# Mutational analysis of a nanobody designed against a carboxypeptidase regulatory-like domain

The target was a carboxypeptidase regulatory-like domain-containing protein from Pseudomonadota.

Target sequence: MTAGRRSLACGLAVIIGGLSTPALAHEPILKCVLLDPATVRCRGGYAEGETAQGERLEVIDHADRRLMAGKLGKDGTLTFVRPKGPYYVLFDVGPGHQAIVEHDEISLPRASDRARWVRK

Starting nanobody (the binder, numbered sequentially): QLQLVESGGGLVQAGGSMRLSCAASGFIDNYVMGWHRQAPGKQRELVAKILYGNIYYDDSVKGRFTISRDNTKNTVYLQMNSLKVEDTAVYYCAADNTTNSDEPPYWGQGTQVTVSS

Folding the sequences together gives this model.
């Protein structure tokens, strides 16, 4: 009676641990554009549409040196000076939950999208 | 509200040097700071930008112009060497907040630089 119940109590602790299930689909999304030849603006977000305000972005060169890091602002954006050489932008919110934009993917926004990137 | 005031412009002979200053009314640490210029009848064009140790120069000024900032004085500089007649323009200081895109870009009133042959 008592021994079997203590084993079941350990199973209950495992059940409580199971309540710490993986976070709901918090997949990071990252998009970057050139505002001009010198200026990059990135916007981070989540697939569910949640704000990424306060989340960290890193700008990293191809030698894996961090060129800068910053926090996404109120509208989920970070603005920085374009590095001279190859780089990527990293939005990392945990193991297996990363978004990366390589420098050669970053170009001027399409005319239809410009208003979403340029200040009012 | 960040206010920017340029100074140091004037008349200079080709081959000469000039230093522009941009005094900000507040801390500039979190701003991409830059210089733009506008020649008569032309669109305003980017000259240089700086954020921390990251610097950009337009190809037309590379090797001749140097942008720098002194955060303790809230001031940005543009050192212009080997000046050419085509550098003649009104030079504007600009600031763009790195983390608050709701804040509009700020522009100074401009300072005239005239390069005579």
């Amino acid at each position: 009676m008592t021994a079997g119940r203590r084993s079941l109590a350990c199973g209950l602790a495992v059940i409580i641990g199971g309540l710490s299930t993986p976070a709901l689909a918090h997949e990071p999304i990252l998009k970057c554009v050139l505002l001009d030849p010198a200026t990059v603006r990135c916007r981070g977000g989540y697939a569910e549409g949640e704000t990424a305000q306060g989340e960290r972005l890193e700008v990293i060169d191809h030698a894996d040196r961090r060129l800068m890091a910053g926090k996404l602002g109120k509208d989920g954006t970070l603005t920085f000076v374009r590095p001279k050489g190859p780089y990527y932008v990293l939005f990392d919110v945990g193991p297996g939950h990363q978004a990366i934009v390589e420098h050669d993917e970053i170009s001027l926004p399409r005319a239809s999208d410009r208003a979403r990137w340029v200040r009012k | 509200q960040l206010q920017l005031v340029e100074s140091g412009g004037g008349l200079v002979q080709a081959g000469g040097s000039m230093r522009l200053s941009c005094a900000a009314s507040g801390f500039i640490d979190n701003y991409v700071m830059g210089w733009h210029r506008q020649a008569p009848g032309k669109q305003r064009e980017l000259v240089a930008k700086i954020l921390y140790g990251n610097i950009y120069y337009d190809d037309s000024v590379k090797g001749r112009f140097t942008i720098s900032r002194d955060n303790t004085k809230n001031t940005v500089y543009l050192q212009m060497n080997s000046l050419k007649v085509e550098d003649t323009a009104v030079y504007y200081c600009a600031a763009d907040n790195t983390t608050n895109s709701d804040e509009p870009p700020y522009w100074g009133q401009g300072t005239q630089v005239t390069v005579s042959s």

All structures and binding effects described here were computed, not measured.

## 1. N97F

Binder N97, in CDR3, only grazed target T79. The predicted outcome for N97F was a large loss against the starting design, which remained the running best. F97 made marginal contact with target R41 and T79, suggesting that the ring added bulk without finding a pocket.

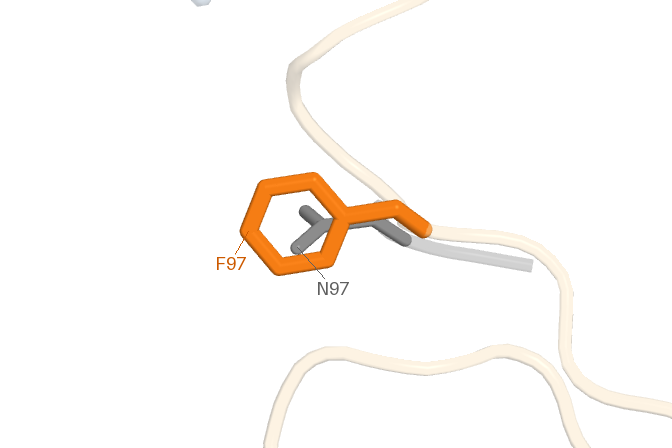
N97F, with no target residue near enough to draw; close-ups show the old side chain in gray, the new one in orange and target residues in blue. In every panel, a dashed line is a polar contact in that particular model; the discussion ignores those that don't recur across predictions.

## 2. T99H

Binder T99, in CDR3, lightly touched target K71, G73, K74, T77 and L78. With T99H, modelled binding came out far weaker than for the running best. The variant could not be placed reliably on the target, so a poor fit of the larger ring was only one possible explanation.

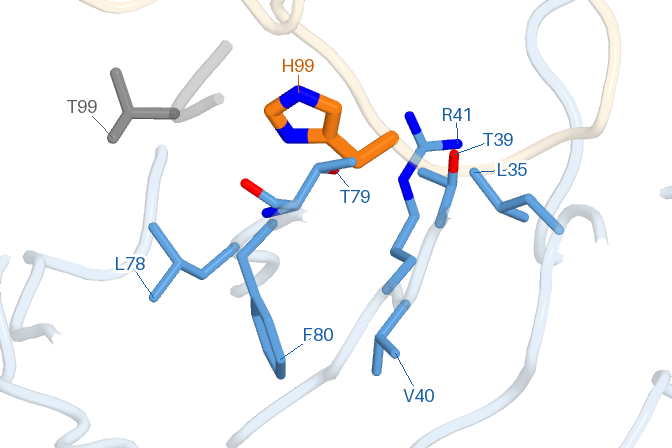
T99H overlaid on the earlier design's pose, with target L35, T39, R41, L78, T79 and F80.

## 3. T98I

Binder T98, in CDR3, formed a backbone-to-backbone hydrogen bond with T79 on a target strand. T98I was expected to fall behind the running best. I98 kept that bond and added packing against target T79, so the contacts did not explain the loss.

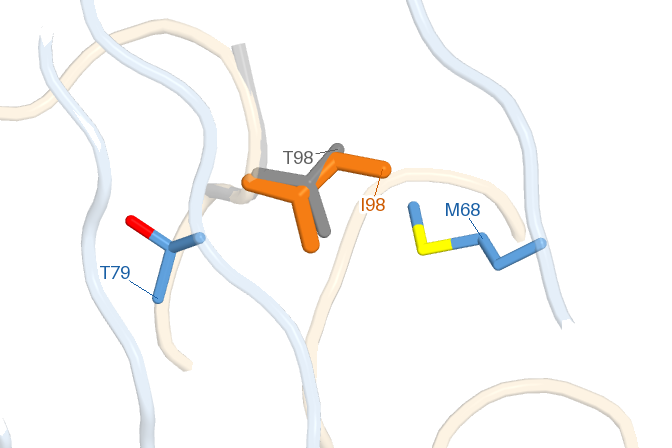
T98I with target M68 and T79.

## 4. V32I+N97S+S101A

Binder V32, in CDR1, rested against target T79, which binder N97 grazed. In CDR3, S101 hydrogen-bonded to target D75 and T77 and met target R119 through packing and a backbone hydrogen bond. The variant's computed interface was worse than that of the running best.

I32 also reached target F80, and S97 lightly touched target R41, T79 and R119. A101 packed against target R41 and had backbone bonds with target D75 and R119. Losing the serine hydroxyl's bonds may have mattered, but no single mutation could be blamed.

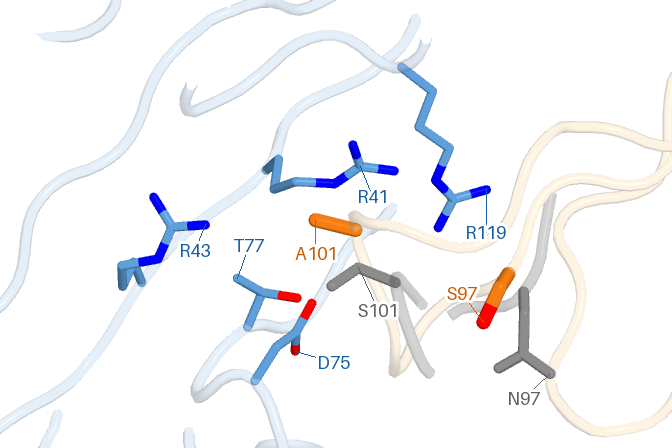
S101A and N97S with target R41, R43, D75, T77 and R119.

## 5. K49S

Binder K49, in CDR2, formed a salt bridge with target D36, packed against target A38 and hydrogen-bonded to target T39. Following K49S, predicted binding was greatly reduced relative to the running best. No dependable binding geometry emerged. Serine probably lacked both the reach and the charge to engage this patch.

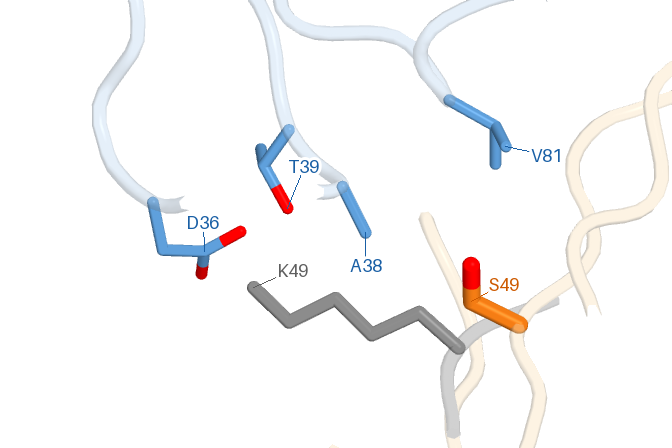
K49S with target D36, A38, T39 and V81.

## 6. N97S

Binder N97, with its faint contact to target T79, was next changed to serine alone. Modelling suggested better binding than for the running best, and N97S was carried forward.

S97 gained a backbone hydrogen bond with target R119. Binder D102 exchanged an unfavorable approach to target D75 for a salt bridge with target K74, and binder V32 reached target F80. Binder S101 traded its hydrogen bond to target D75 for packing. The smaller residue may have let CDR3 settle more favorably.

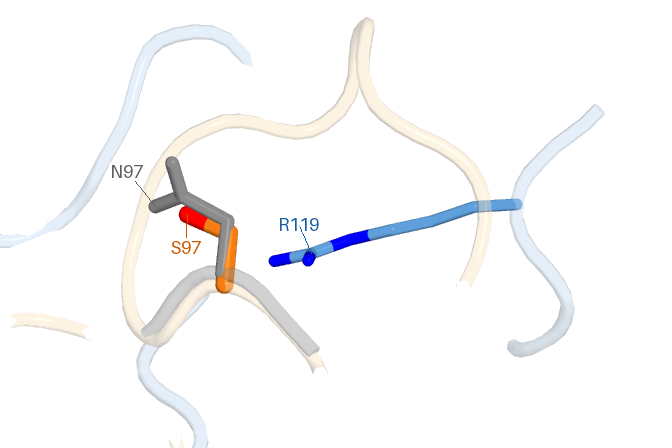
N97S with target R119.

## 7. D96L

Binder D96, in CDR3, formed salt bridges with target R41 and R119. The predicted outcome for D96L was a gain, making D96L+N97S the running best.

L96 only brushed target L35, T39, R41 and T79, while binder S101 gained packing against target R41 and hydrogen bonds with target D75. Binder V32, L51 and S97 lost their contacts with target F80, V81 and R119, respectively. These changes did not clearly explain the gain, although the salt bridges may not have repaid the cost of removing water from the aspartate.

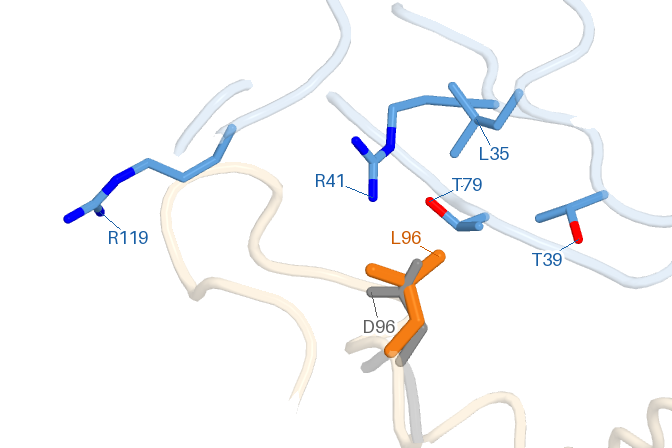
D96L with target L35, T39, R41, T79 and R119.

## 8. V32A+L51Q+T99R

Binder V32 lay against target T79 and binder L51, in CDR2, against target F80. Binder T99 skirted the target segment from K71 to L78. With all three mutated, computed binding came out far weaker than for the running best. No reliable complex was obtained. Reduced hydrophobic packing or an arginine near target K71 and K74 could each have contributed.

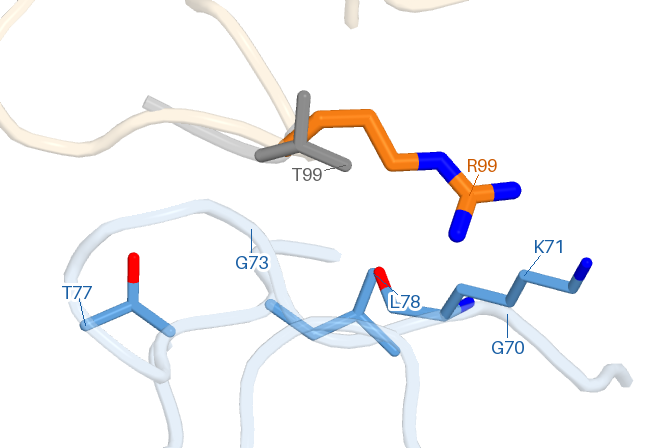
T99R overlaid on the earlier design's pose, with target G70, K71, G73, T77 and L78.

## 9. Y56H

Binder Y56, in CDR2, covered target loop residues P37 and A38. Y56H was expected to trail the running best. H56 retained contact with target A38 but not P37. Aromatic rings often stack well on proline, and the smaller, more polar histidine probably covered this loop less effectively.

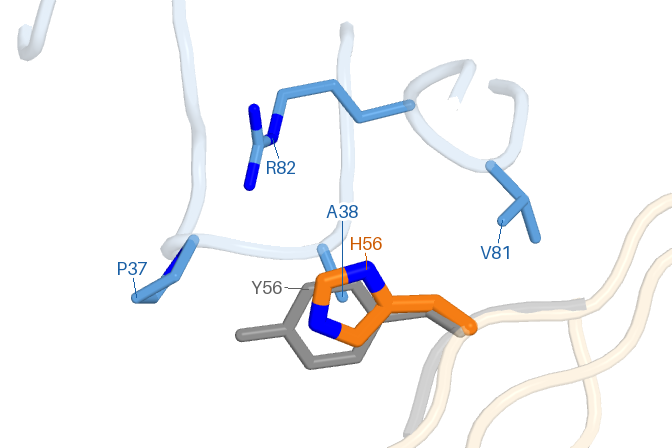
Y56H with target P37, A38, V81 and R82.

## 10. G53E

Binder G53, in CDR2, had no consistent contact with the target. The modelled interface of G53E was about as good as that of the running best, and the mutation was not retained. E53 found no steady partner either, consistent with a side chain facing solvent.

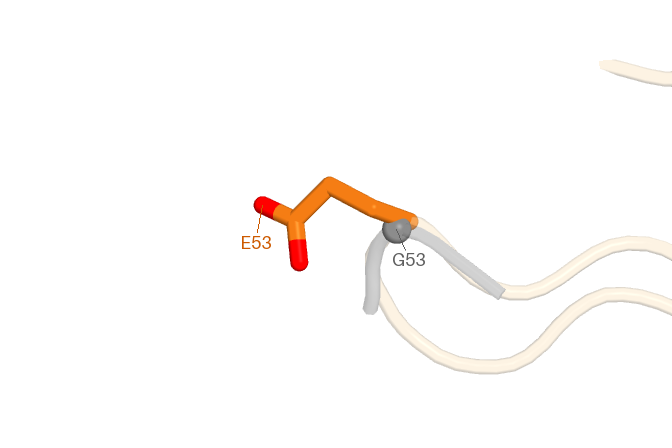
G53E, with no target residue near enough to draw.

## 11. N54M+T98Y+S101I

Binder N54, in CDR2, packed against target V81, and binder T98 paired with the backbone of target T79. Binder S101 contacted target R41 and hydrogen-bonded to target D75. Following these mutations, predicted binding fell far below that of the running best.

Contacts nevertheless spread. M54 reached target M68, F80, V81 and P83, Y98 kept the backbone pairing and met target M68 and L78, and I101 lay against target R41, D75 and W117. This extra packing did not account for the result; strain from three larger side chains was one possibility.

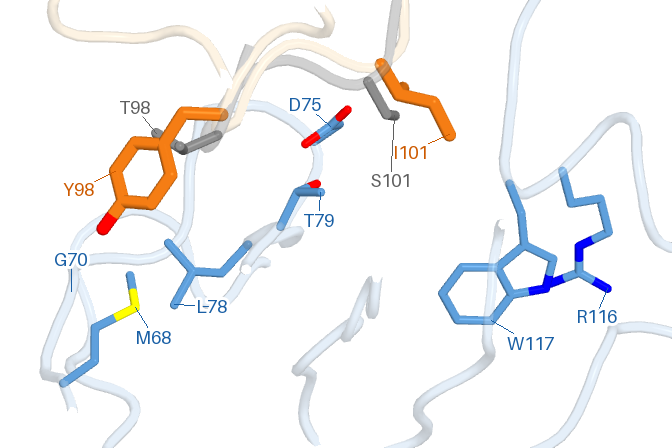
S101I and T98Y with target M68, D75, L78, T79 and W117.

## 12. K49T+I50W+T99L

Binder K49 engaged target D36, A38 and T39, and its CDR2 neighbor I50 grazed target V81. Binder T99 lay loosely along the target segment from K71 to L78. Modelling the variant suggested much poorer binding than for the running best. Its placement was uncertain. Removal of the lysine was a plausible cause, given K49S, but was not separated from the other mutations.

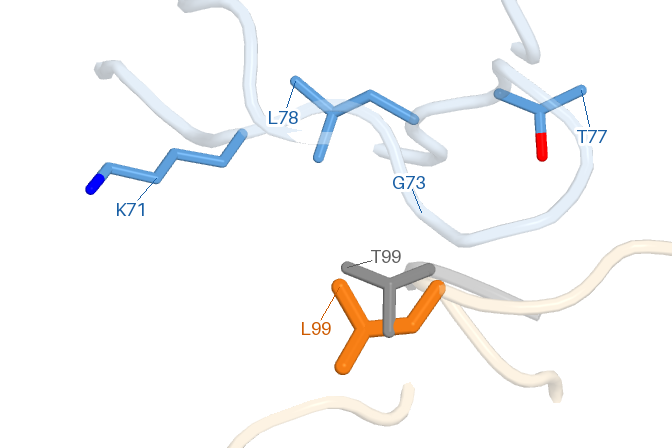
T99L with target K71, G73, T77 and L78.

## 13. K49Q

Glutamine replaced binder K49, the partner of target D36, A38 and T39. The predicted outcome was a large loss against the running best. Q49 preserved the hydrogen bond to target T39 but lost the salt bridge and packing, and binder Y56 came away from target P37. A neutral hydrogen-bonding group apparently could not stand in for the charged lysine.

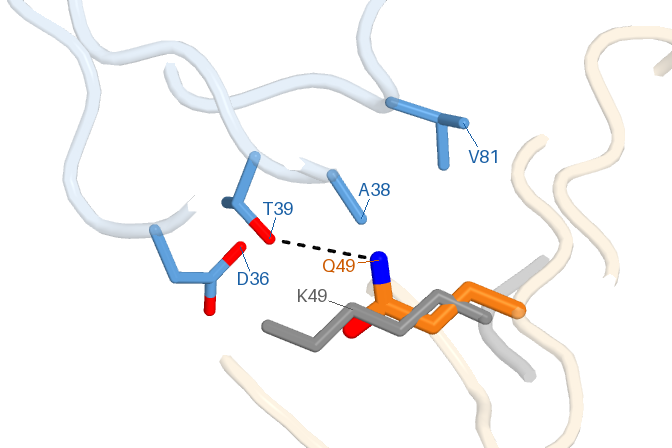
K49Q with target D36, A38, T39 and V81.

## 14. V32I

Binder V32 packed against target T79. With V32I alone, computed binding came out about equal to the running best, and valine was kept. I32 extended to target F80 and V81, and binder L51 and T98 gained packing against target V81 and T79, respectively. Binder S101 lost its backbone bond with target D75, which may have offset the added contact.

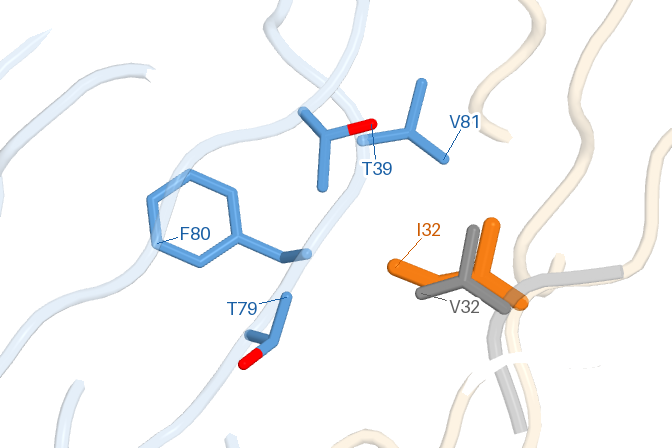
V32I with target T39, T79, F80 and V81.

## 15. I55L+S101A+D102Y

Binder I55, in CDR2, grazed target V81, while binder S101 contacted target R41 and hydrogen-bonded to target D75. In the running best, CDR3 residue D102 had a backbone bond with target R119 and again lay near the like-charged target D75. The variant was expected to come out ahead, and all three mutations were carried forward.

L55 remained peripheral, near target V81 and K84. A101 kept the packing and backbone bond of the serine, and binder S97 gained a backbone bond with target R41. Y102 lost the bond to target R119 but packed against target D75. Relief of charge repulsion was a plausible explanation, although D102Y was not tested alone.

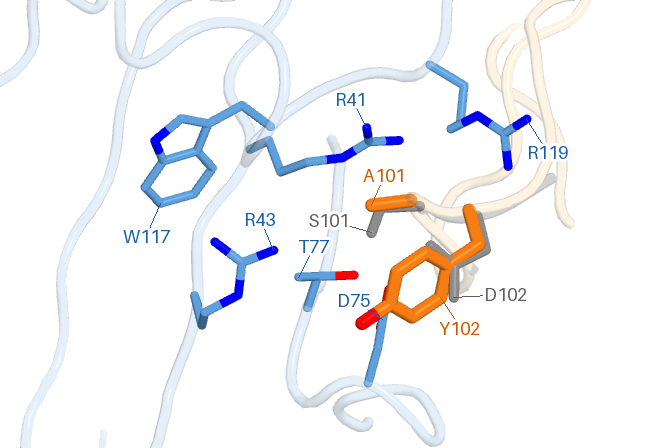
S101A and D102Y with target R41, R43, D75, T77, W117 and R119.

## 16. K49F

Binder K49 still bridged to target D36 and contacted target A38 and T39. The computed interface of K49F was far worse than that of the running best. No trustworthy binding geometry was found. As with the other substitutions here, loss of the positive charge was the likely cause, and hydrophobic bulk did not appear to compensate.

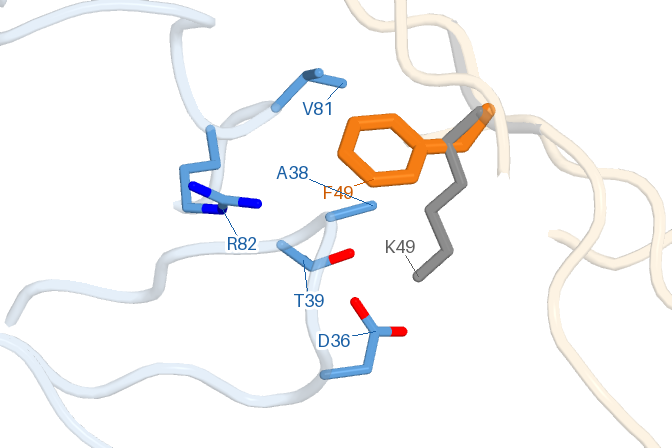
K49F overlaid on the earlier design's pose, with target D36, A38, T39, V81 and R82.

## 17. K49N+Y56I+A101Q

Binder K49 and Y56 together held the target segment from D36 to T39, while binder A101 contacted target R41 and D75. Following these mutations, predicted binding was sharply reduced relative to the running best. The complex was too uncertain to assign contacts. The result agreed with earlier losses at binder positions 49 and 56, leaving the effect of A101Q unknown.

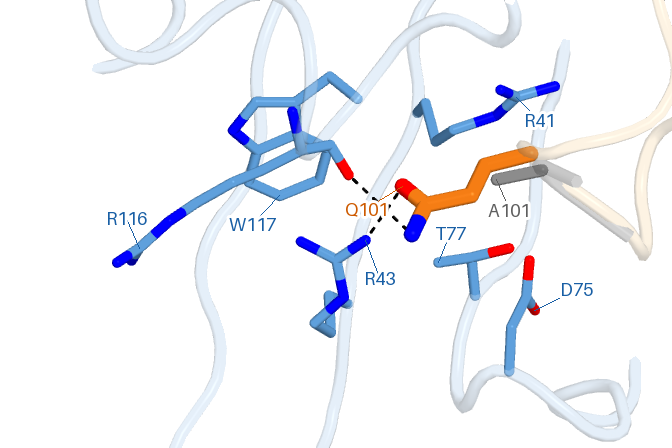
A101Q with target R41, R43, D75, T77, R116 and W117.

## Final design and target preferences

The best design overall carried I55L+D96L+N97S+S101A+D102Y and was predicted to bind far better than the starting nanobody.

Final sequence: QLQLVESGGGLVQAGGSMRLSCAASGFIDNYVMGWHRQAPGKQRELVAKILYGNLYYDDSVKGRFTISRDNTKNTVYLQMNSLKVEDTAVYYCAALSTTNAYEPPYWGQGTQVTVSS

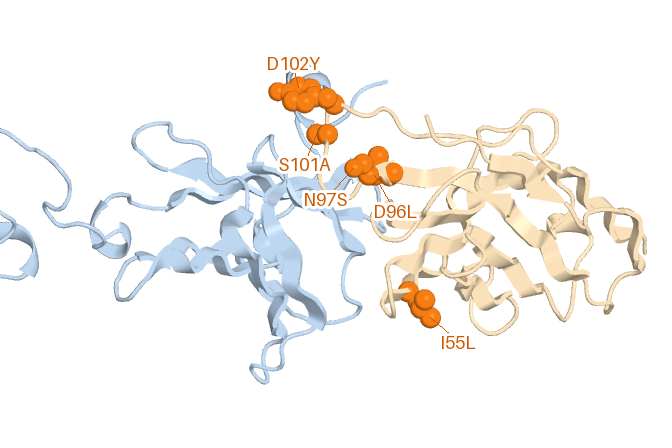
The final complex, with the target in pale blue, the binder in pale orange and side chains that differ from the start as orange spheres.

In the confidently modelled final interface, binder V32, L51 and N54 lay along a target strand at T79, F80 and V81, respectively, and binder T98 paired with its backbone. Binder L46, T99 and P105 added packing against target A38, G73 and V118, respectively.

The predictions most consistently favored lysine at binder position 49, opposite target D36, since every variant lacking it fared far worse. They also preferred tyrosine to histidine at binder position 56, over target P37 and A38. Valine and isoleucine served about equally at binder position 32, and position 53 tolerated glutamate.

In CDR3, the predictions favored leucine over aspartate at 96, a small serine at 97, and the original threonines at 98 and 99. Alanine at 101 and an uncharged tyrosine at 102, beside target D75, were favored as a set with I55L. They argued against removing binder K49 or enlarging the side chains at binder positions 97 to 99, even where the added bulk made more contact with the target.